Substitutions along a minibinder helix facing a SnoaL-like protein

The starting design was a 72-residue minibinder that laid its second helix against a bacterial SnoaL-like domain-containing protein. Every structure and effect described here was predicted, and none rests on a binding measurement.

Target sequence: MQEQFENLLAVRAIEQNIIAIARAMDSHDWDAIHAITAEDVVADMGTGRLEGPHAITDLMRHYLERCGTTQHLIGNIVVDVSGEVATSRAYVHDSHLPPDNSSEVYFTLGDYHDRWEKRGGRWLMVERIKHNRANVGSLNKVFGL

Starting design: NEEDERELRELQREYAKAERKLKRLQAQLANSGGKSEKERKELEIMIEGYRLKLQQYRFEMRAVRRRMRRKQ

Folding the sequences together gives this model.
Amino acid sequence: MQEQFENLLAVRAIEQNIIAIARAMDSHDWDAIHAITAEDVVADMGTGRLEGPHAITDLMRHYLERCGTTQHLIGNIVVDVSGEVATSRAYVHDSHLPPDNSSEVYFTLGDYHDRWEKRGGRWLMVERIKHNRANVGSLNKVFGL
Amino acid sequence: NEEDERELRELQREYAKAERKLKRLQAQLANSGGKSEKERKELEIMIEGYRLKLQQYRFEMRAVRRRMRRKQ
């Protein structure tokens, strides 16, 4: 009973952190992302291994500052908690518009595979691997690439 | 069918072009000691962008191949 309650609280906290990172990407709030990620975080967002919170947000910033409006829509969240460690899966549909917000678009059908650890009473992301199920649209028209 | 075969060949050609560009960009980054930090970051972004283009072409080619097998 007590363990089930603690797991429920952990699931809720991790879900909120996944959502907060997504909203921070859309608002370019890099400090909010750093606050949720561990100093020793590792990631691969589809373009290679990144180590540390600043490597992750530097990648995000470089792409997101090259385009216009974005929306990282999160859904189908699954969380698995075991004591002070957890894993999660979350779909992302990450629409990006060109700098002039014209009707062109680039997006992925992405799947975030995350690992979490509870450190100092807080759930921090220690790993994010993005699996792209598809990527659609024009990198050139949206990002100038 | 003929349309699918043409589409696959075009995707293969575009993939090869993008792969060559990626290799050139990687070489430019490796030889970028005299460039500013901003210029090196731009090369890194272009490299990452071409990796995403290659991934997109691979998804498209897989879809065409799957479609061709089902029509046989």
């Amino acid at each position: 009973m007590q363990e089930q309650f603690e797991n429920l609280l952990a699931v809720r906290a991790i879900e909120q952190n996944i959502i907060a990172i997504a909203r921070a990407m859309d608002s370019h709030d890099w400090d909010a992302i750093h606050a949720i990620t561990a100093e020793d975080v590792v990631a691969d967002m589809g373009t290679g291994r990144l180590e540390g919170p600043h490597a992750i947000t530097d990648l995000m910033r470089h792409y997101l500052e090259r385009c216009g409006t974005t929306q990282h829509l999160i859904g189908n969240i699954v969380v698995d908690v075991s004591g002070e460690v957890a894993t999660s899966r979350a779909y992302v549909h990450d629409s990006h518009l060109p700098p002039d917000n014209s009707s062109e678009v680039y997006f992925t059908l992405g799947d975030y595979h995350d690992r979490w650890e509870k450190r100092g009473g807080r759930w921090l992301m220690v790993e994010r691997i993005k699996h792209n199920r598809a990527n659609v649209g024009s990198l050139n028209k949206v990002f100038g690439l | 069918n003929e349309e699918d075969e043409r589409e696959l060949r075009e995707l293969q050609r575009e993939y090869a072009k993008a792969e060559r560009k990626l290799k050139r960009l990687q070489a430019q980054l490796a030889n970028s000691g005299g460039k500013s930090e901003k210029e090196r970051k731009e090369l890194e972004i272009m490299i990452e962008g071409y990796r995403l283009k290659l991934q997109q072409y691979r998804f498209e080619m897989r879809a065409v191949r799957r479609r061709m097998r089902r029509k046989q």

At one end of the interface, the binder's K41, E42 and I45 met the target helix around H62 and R66. In the middle, binder E48, R51 and L52 lay along the target's T47 loop. Farther on, binder K53 reached target L139 and L145, while Q56 and F59 faced the target strand from N132 to N135. Each candidate was built from the best design so far and compared with it, and all substitutions were in the binder.

The first candidate, Q56S, shortened a glutamine that hydrogen-bonded to the target backbone at N135 and G137. The result was a predicted loss. The binder could not be placed reliably, perhaps because serine lacked the reach for those bonds.

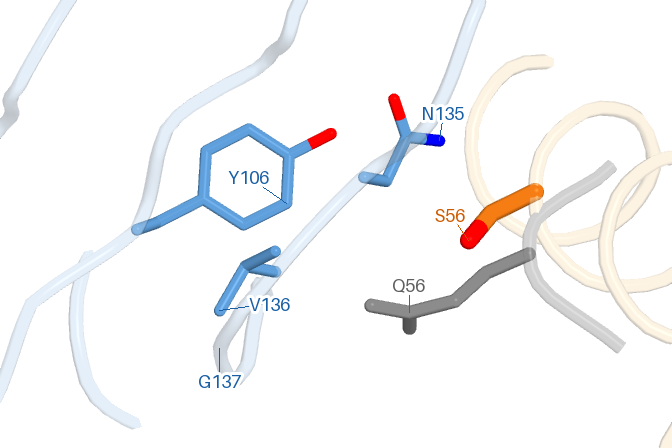
Q56S beside target N135 and G137, with the old side chain gray, the new one orange and target residues blue. In every panel, a dashed line is a polar contact in that particular model; the discussion ignores those that don't recur across predictions.

F59L replaced the aromatic ring lying along target N132 to N135. It too gave a predicted loss. The pose was uncertain, though a smaller side chain may have covered less of the strand.

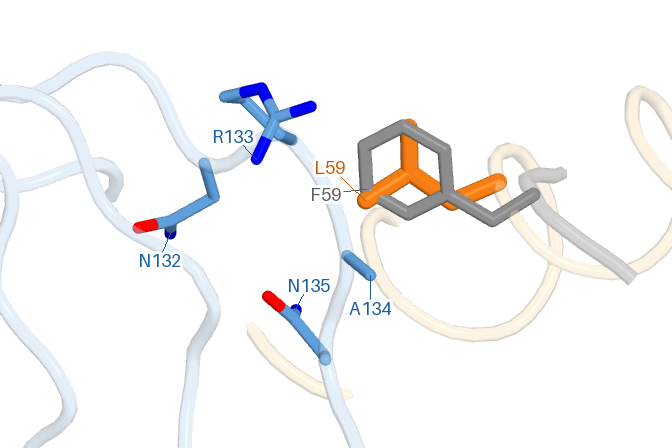
F59L beside target N132, R133, A134 and N135.

The next candidate combined Q56S and F59L with K53L, replacing a lysine that touched target L139 and bonded to the backbone of L145. A large predicted gain made this the best design so far. L53 nestled against target L139, N140 and L145, S56 touched L139, and binder L59 met N132, A134 and N135. Binder E42 lost its salt bridge to target R66. Leucine plausibly suited the greasy patch around L139 and L145, but K53L was never tried alone, so the credit belongs to the combination.

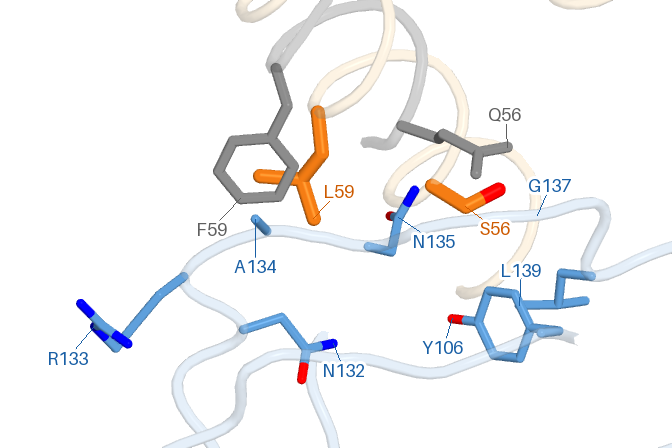
F59L and Q56S near target N132, A134, N135 and L139.

On that new background came E48T, R51A and L52Q. All three original residues contacted target T47, with E48 also touching target L50 and L59, and L52 touching L139. The predicted loss was large. No dependable pose emerged, but trimming two side chains and making a third polar may have loosened the hold on the loop.

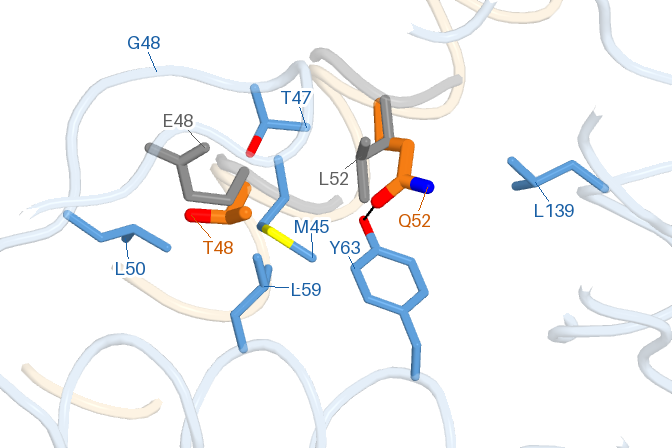
E48T and L52Q among target T47, L50, L59 and L139.

E48L, Y57G and L59M changed the glutamate bonded to target T47, a tyrosine that grazed N140, and the leucine on the target strand. Together they brought a large predicted loss. The binder's placement was unclear; one possible cause is that glycine tends to destabilize a helix.

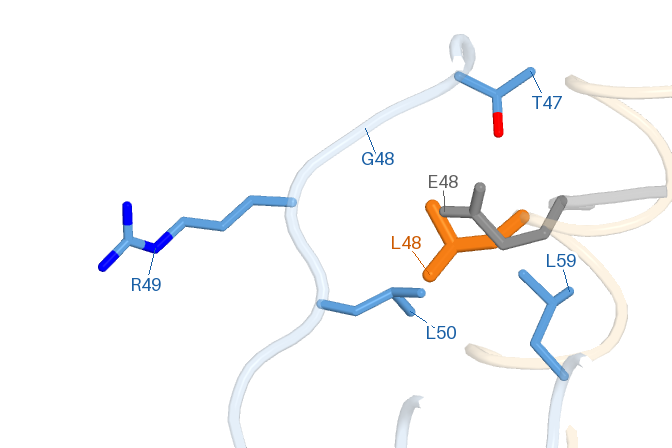
E48L near target T47, L50 and L59.

R51D and E60Q altered an arginine resting on target T47 and a glutamate that only brushed N135 and G137. This also produced a large predicted loss. Without a trustworthy pose, contacts could not explain it, although the charge reversal at 51 is a suspect.

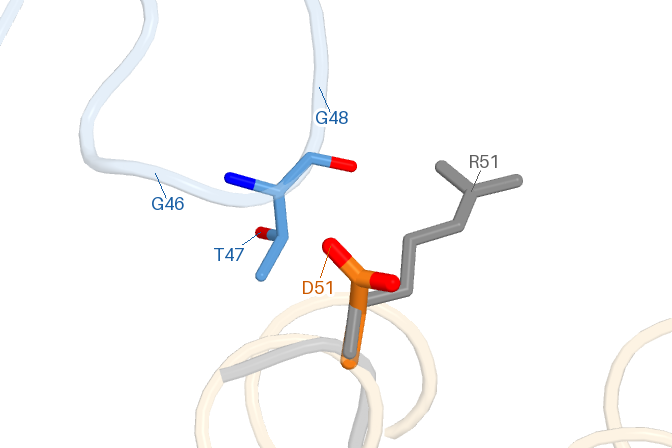
R51D, overlaid on the earlier design's pose, beside target G46, T47 and G48.

Y50F, L53R and S56F replaced residues that between them covered target L139, N140 and L145. A large predicted loss followed, with no settled position for the binder. A charge at 53 or a bulky ring at 56 may have fitted this patch poorly.

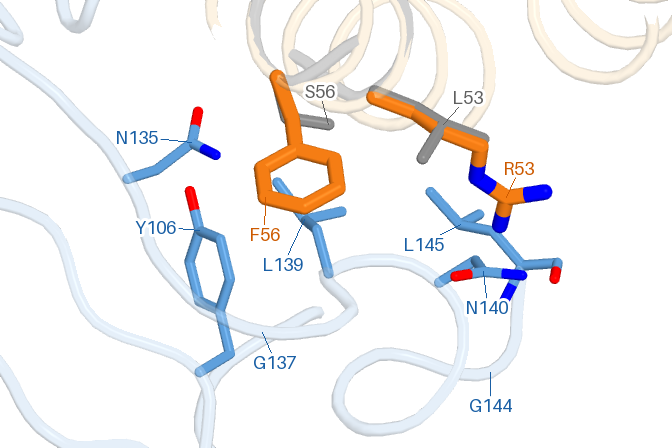
L53R and S56F, overlaid on the earlier design's pose, near target L139, N140 and L145.

E48H exchanged only the glutamate that bonded to target T47 and touched target L50 and L59. It gave a predicted gain and was carried forward. Histidine kept those neighbors, bonded to the T47 backbone and also touched G48, while binder E60 gained a hydrogen bond to target N135. Removing a negative charge beside the target's leucines may have helped.

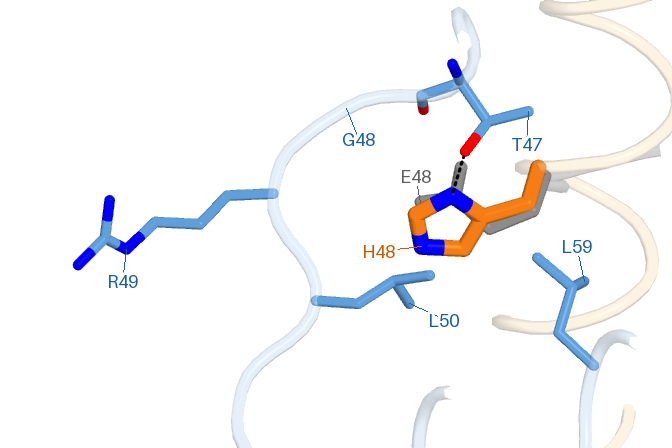
E48H beside target T47, G48, L50 and L59.

E60I put a hydrophobic residue in place of the glutamate now bonded to target N135. The outcome was a large predicted loss. Isoleucine only skimmed N135 and G137, and binder L59 lost contact with target A134. The missing hydrogen bond is a likely reason.

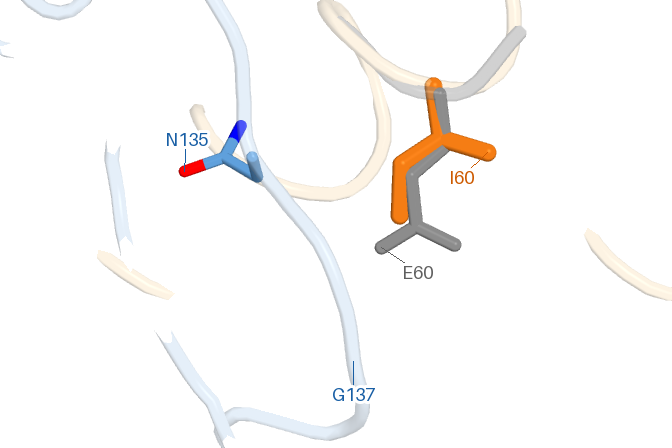
E60I near target N135 and G137.

H48R and G49Y changed the histidine on the target's T47 loop and a glycine that scarcely met Y63 and L145. They led to a predicted loss. R48 bonded to the loop backbone and Y49 reached target Y63, L139, F143 and L145, but binder Y50 and L53 both lost L145. The new ring may have displaced more useful contacts.

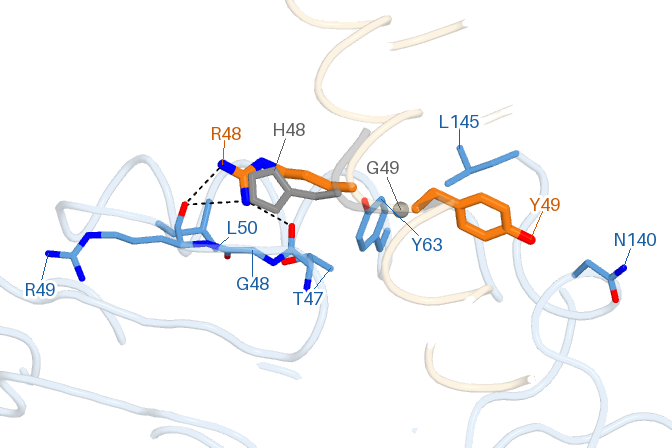
H48R and G49Y among target T47, G48, R49, Y63 and L145.

H48A and E60D shortened both that histidine and the glutamate bonded to target N135. With a predicted gain, this became the best design so far. A48 still touched target T47 and L59, D60 kept the N135 bond, and binder L52 formed a backbone-to-backbone hydrogen bond with target G46. Shorter side chains may have let the helix settle closer, though neither substitution was tested separately.

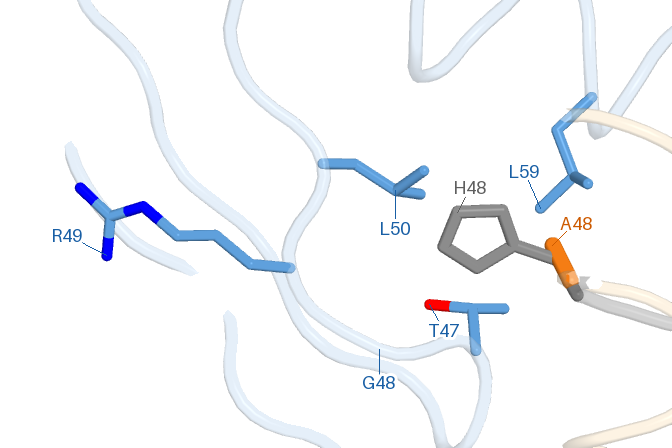
H48A beside target T47, L50 and L59.

L52Y enlarged the leucine lying against target G46 and T47. It registered a predicted loss. Tyrosine made new hydrogen bonds to target Y106, K130 and N132, yet binder L53 left target N140 and binder R62 lost its bond to the R133 backbone. Making room for the ring possibly cost more than its bonds returned.

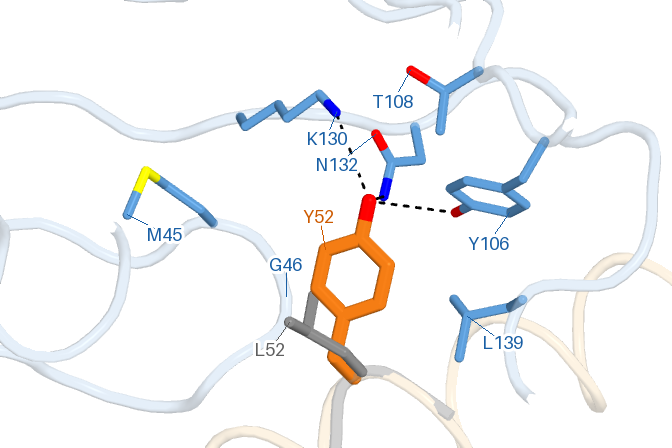
L52Y among target G46, Y106, K130 and N132.

Y50W swapped the tyrosine touching target L145 for a larger aromatic residue. The prediction was essentially unchanged, and tyrosine stayed. Tryptophan touched the same leucine, so its extra surface apparently added little.

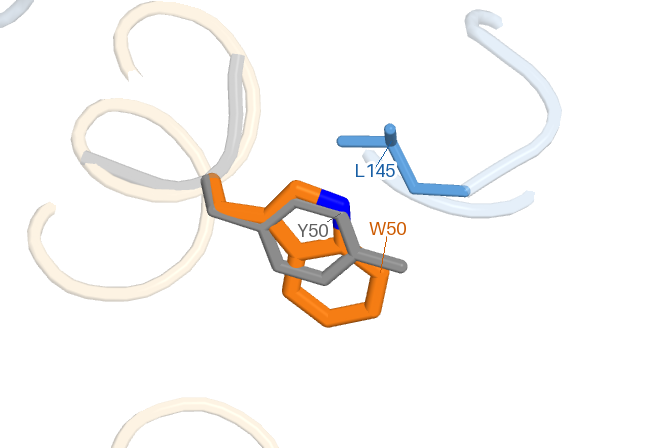
Y50W beside target L145.

R51I, L53Y and D60L replaced the arginine on target T47, the leucine on the L139 patch and the aspartate bonded to N135. The predicted loss was large. I51 kept T47 and Y53 still met L139 and L145, but L60 had no lasting contact, and binder I45 shifted away from target D58, L59 and Y63. Losing the N135 bond probably contributed, as with E60I.

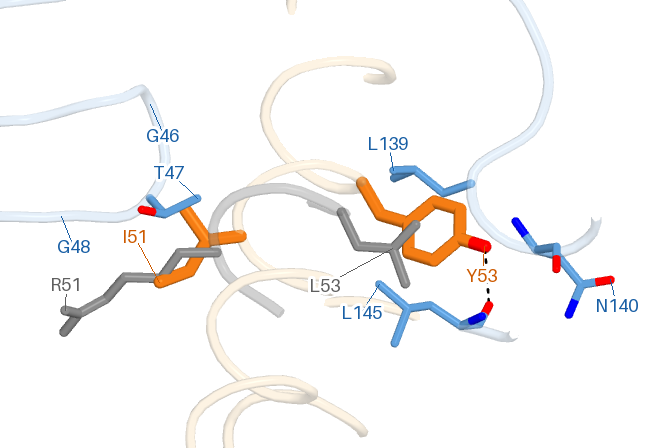
L53Y and R51I near target T47, L139, N140 and L145.

I45F, G49Y and L59N changed the isoleucine set among target D58, L59, H62 and Y63, the glycine near Y63, and the leucine on A134 and N135. They caused a large predicted loss. F45 moved toward target R66 and L145, Y49 reached the L139 patch, and N59 hydrogen-bonded to the strand. Binder Y50 and L53 again lost L145, suggesting the same crowding as with the earlier G49Y.

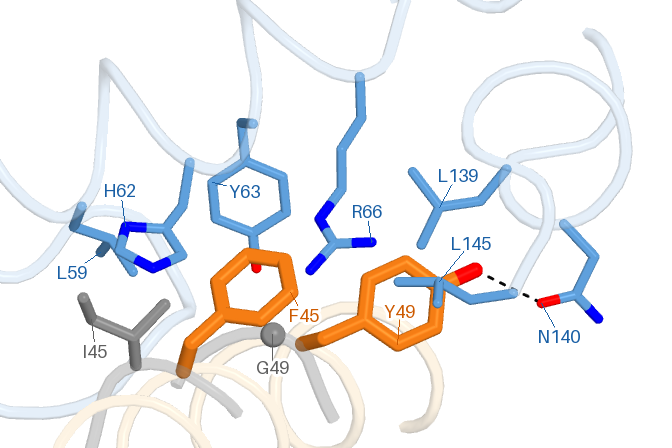
I45F and G49Y among target H62, Y63, R66, L139 and L145.

I45Y and L59N replaced the same isoleucine on the target helix and leucine on the target strand. This pair came out as a predicted loss. Y45 retained target D58, L59 and H62 but no longer packed against Y63, while N59 bonded to N135 and the N132 backbone. Those bonds may not have repaid the lost hydrophobic contact, though the two effects cannot be separated.

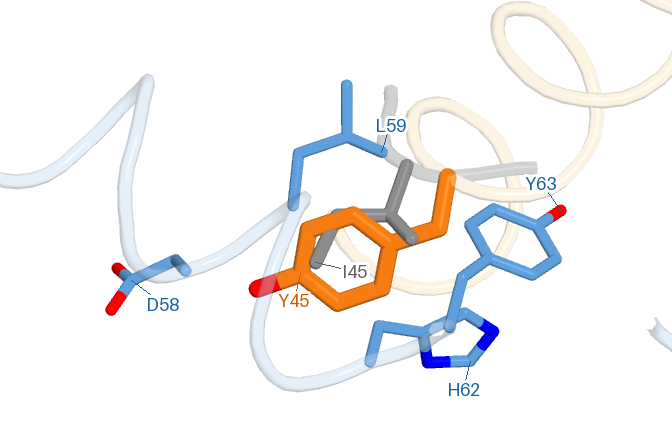
I45Y beside target D58, L59, H62 and Y63.

The best design overall was the candidate that introduced H48A and E60D. It differed from the start by E48A, K53L, Q56S, F59L and E60D, which together gave a large predicted gain and a confidently modelled interface.

Final design: NEEDERELRELQREYAKAERKLKRLQAQLANSGGKSEKERKELEIMIAGYRLLLQSYRLDMRAVRRRMRRKQ

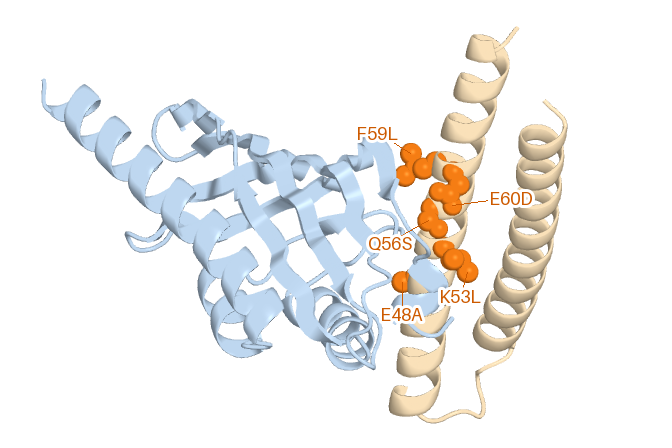
The final complex, with the target pale blue, the binder pale orange and side chains that differ from the start as orange spheres.

Against this target, the predictions favor a helix whose contact is carried by medium-sized hydrophobic residues: binder I45 on the target helix, L52 on the G46 and T47 loop, L53 on the L139 and L145 patch, and binder L59 on the strand. Between them they favor small residues at binder positions 48, 49 and 56, although S56 and L59 were gains only together and alongside L53. Position 50 accepts tyrosine or tryptophan against target L145. Position 60 does best with an acidic side chain that can hydrogen-bond to target N135, with binder Q55 and R62 also bonding to that strand.

The predictions argue against a hydrophobic residue at 60 and tyrosine at 52. Less directly, since these substitutions came in groups, they also disfavor aromatic rings at 45, 49, 53 or 56, a positive charge at 53, asparagine at 59 and replacing R51. Above all, they favor preserving the close fit of the whole helix over adding contacts with bulkier side chains.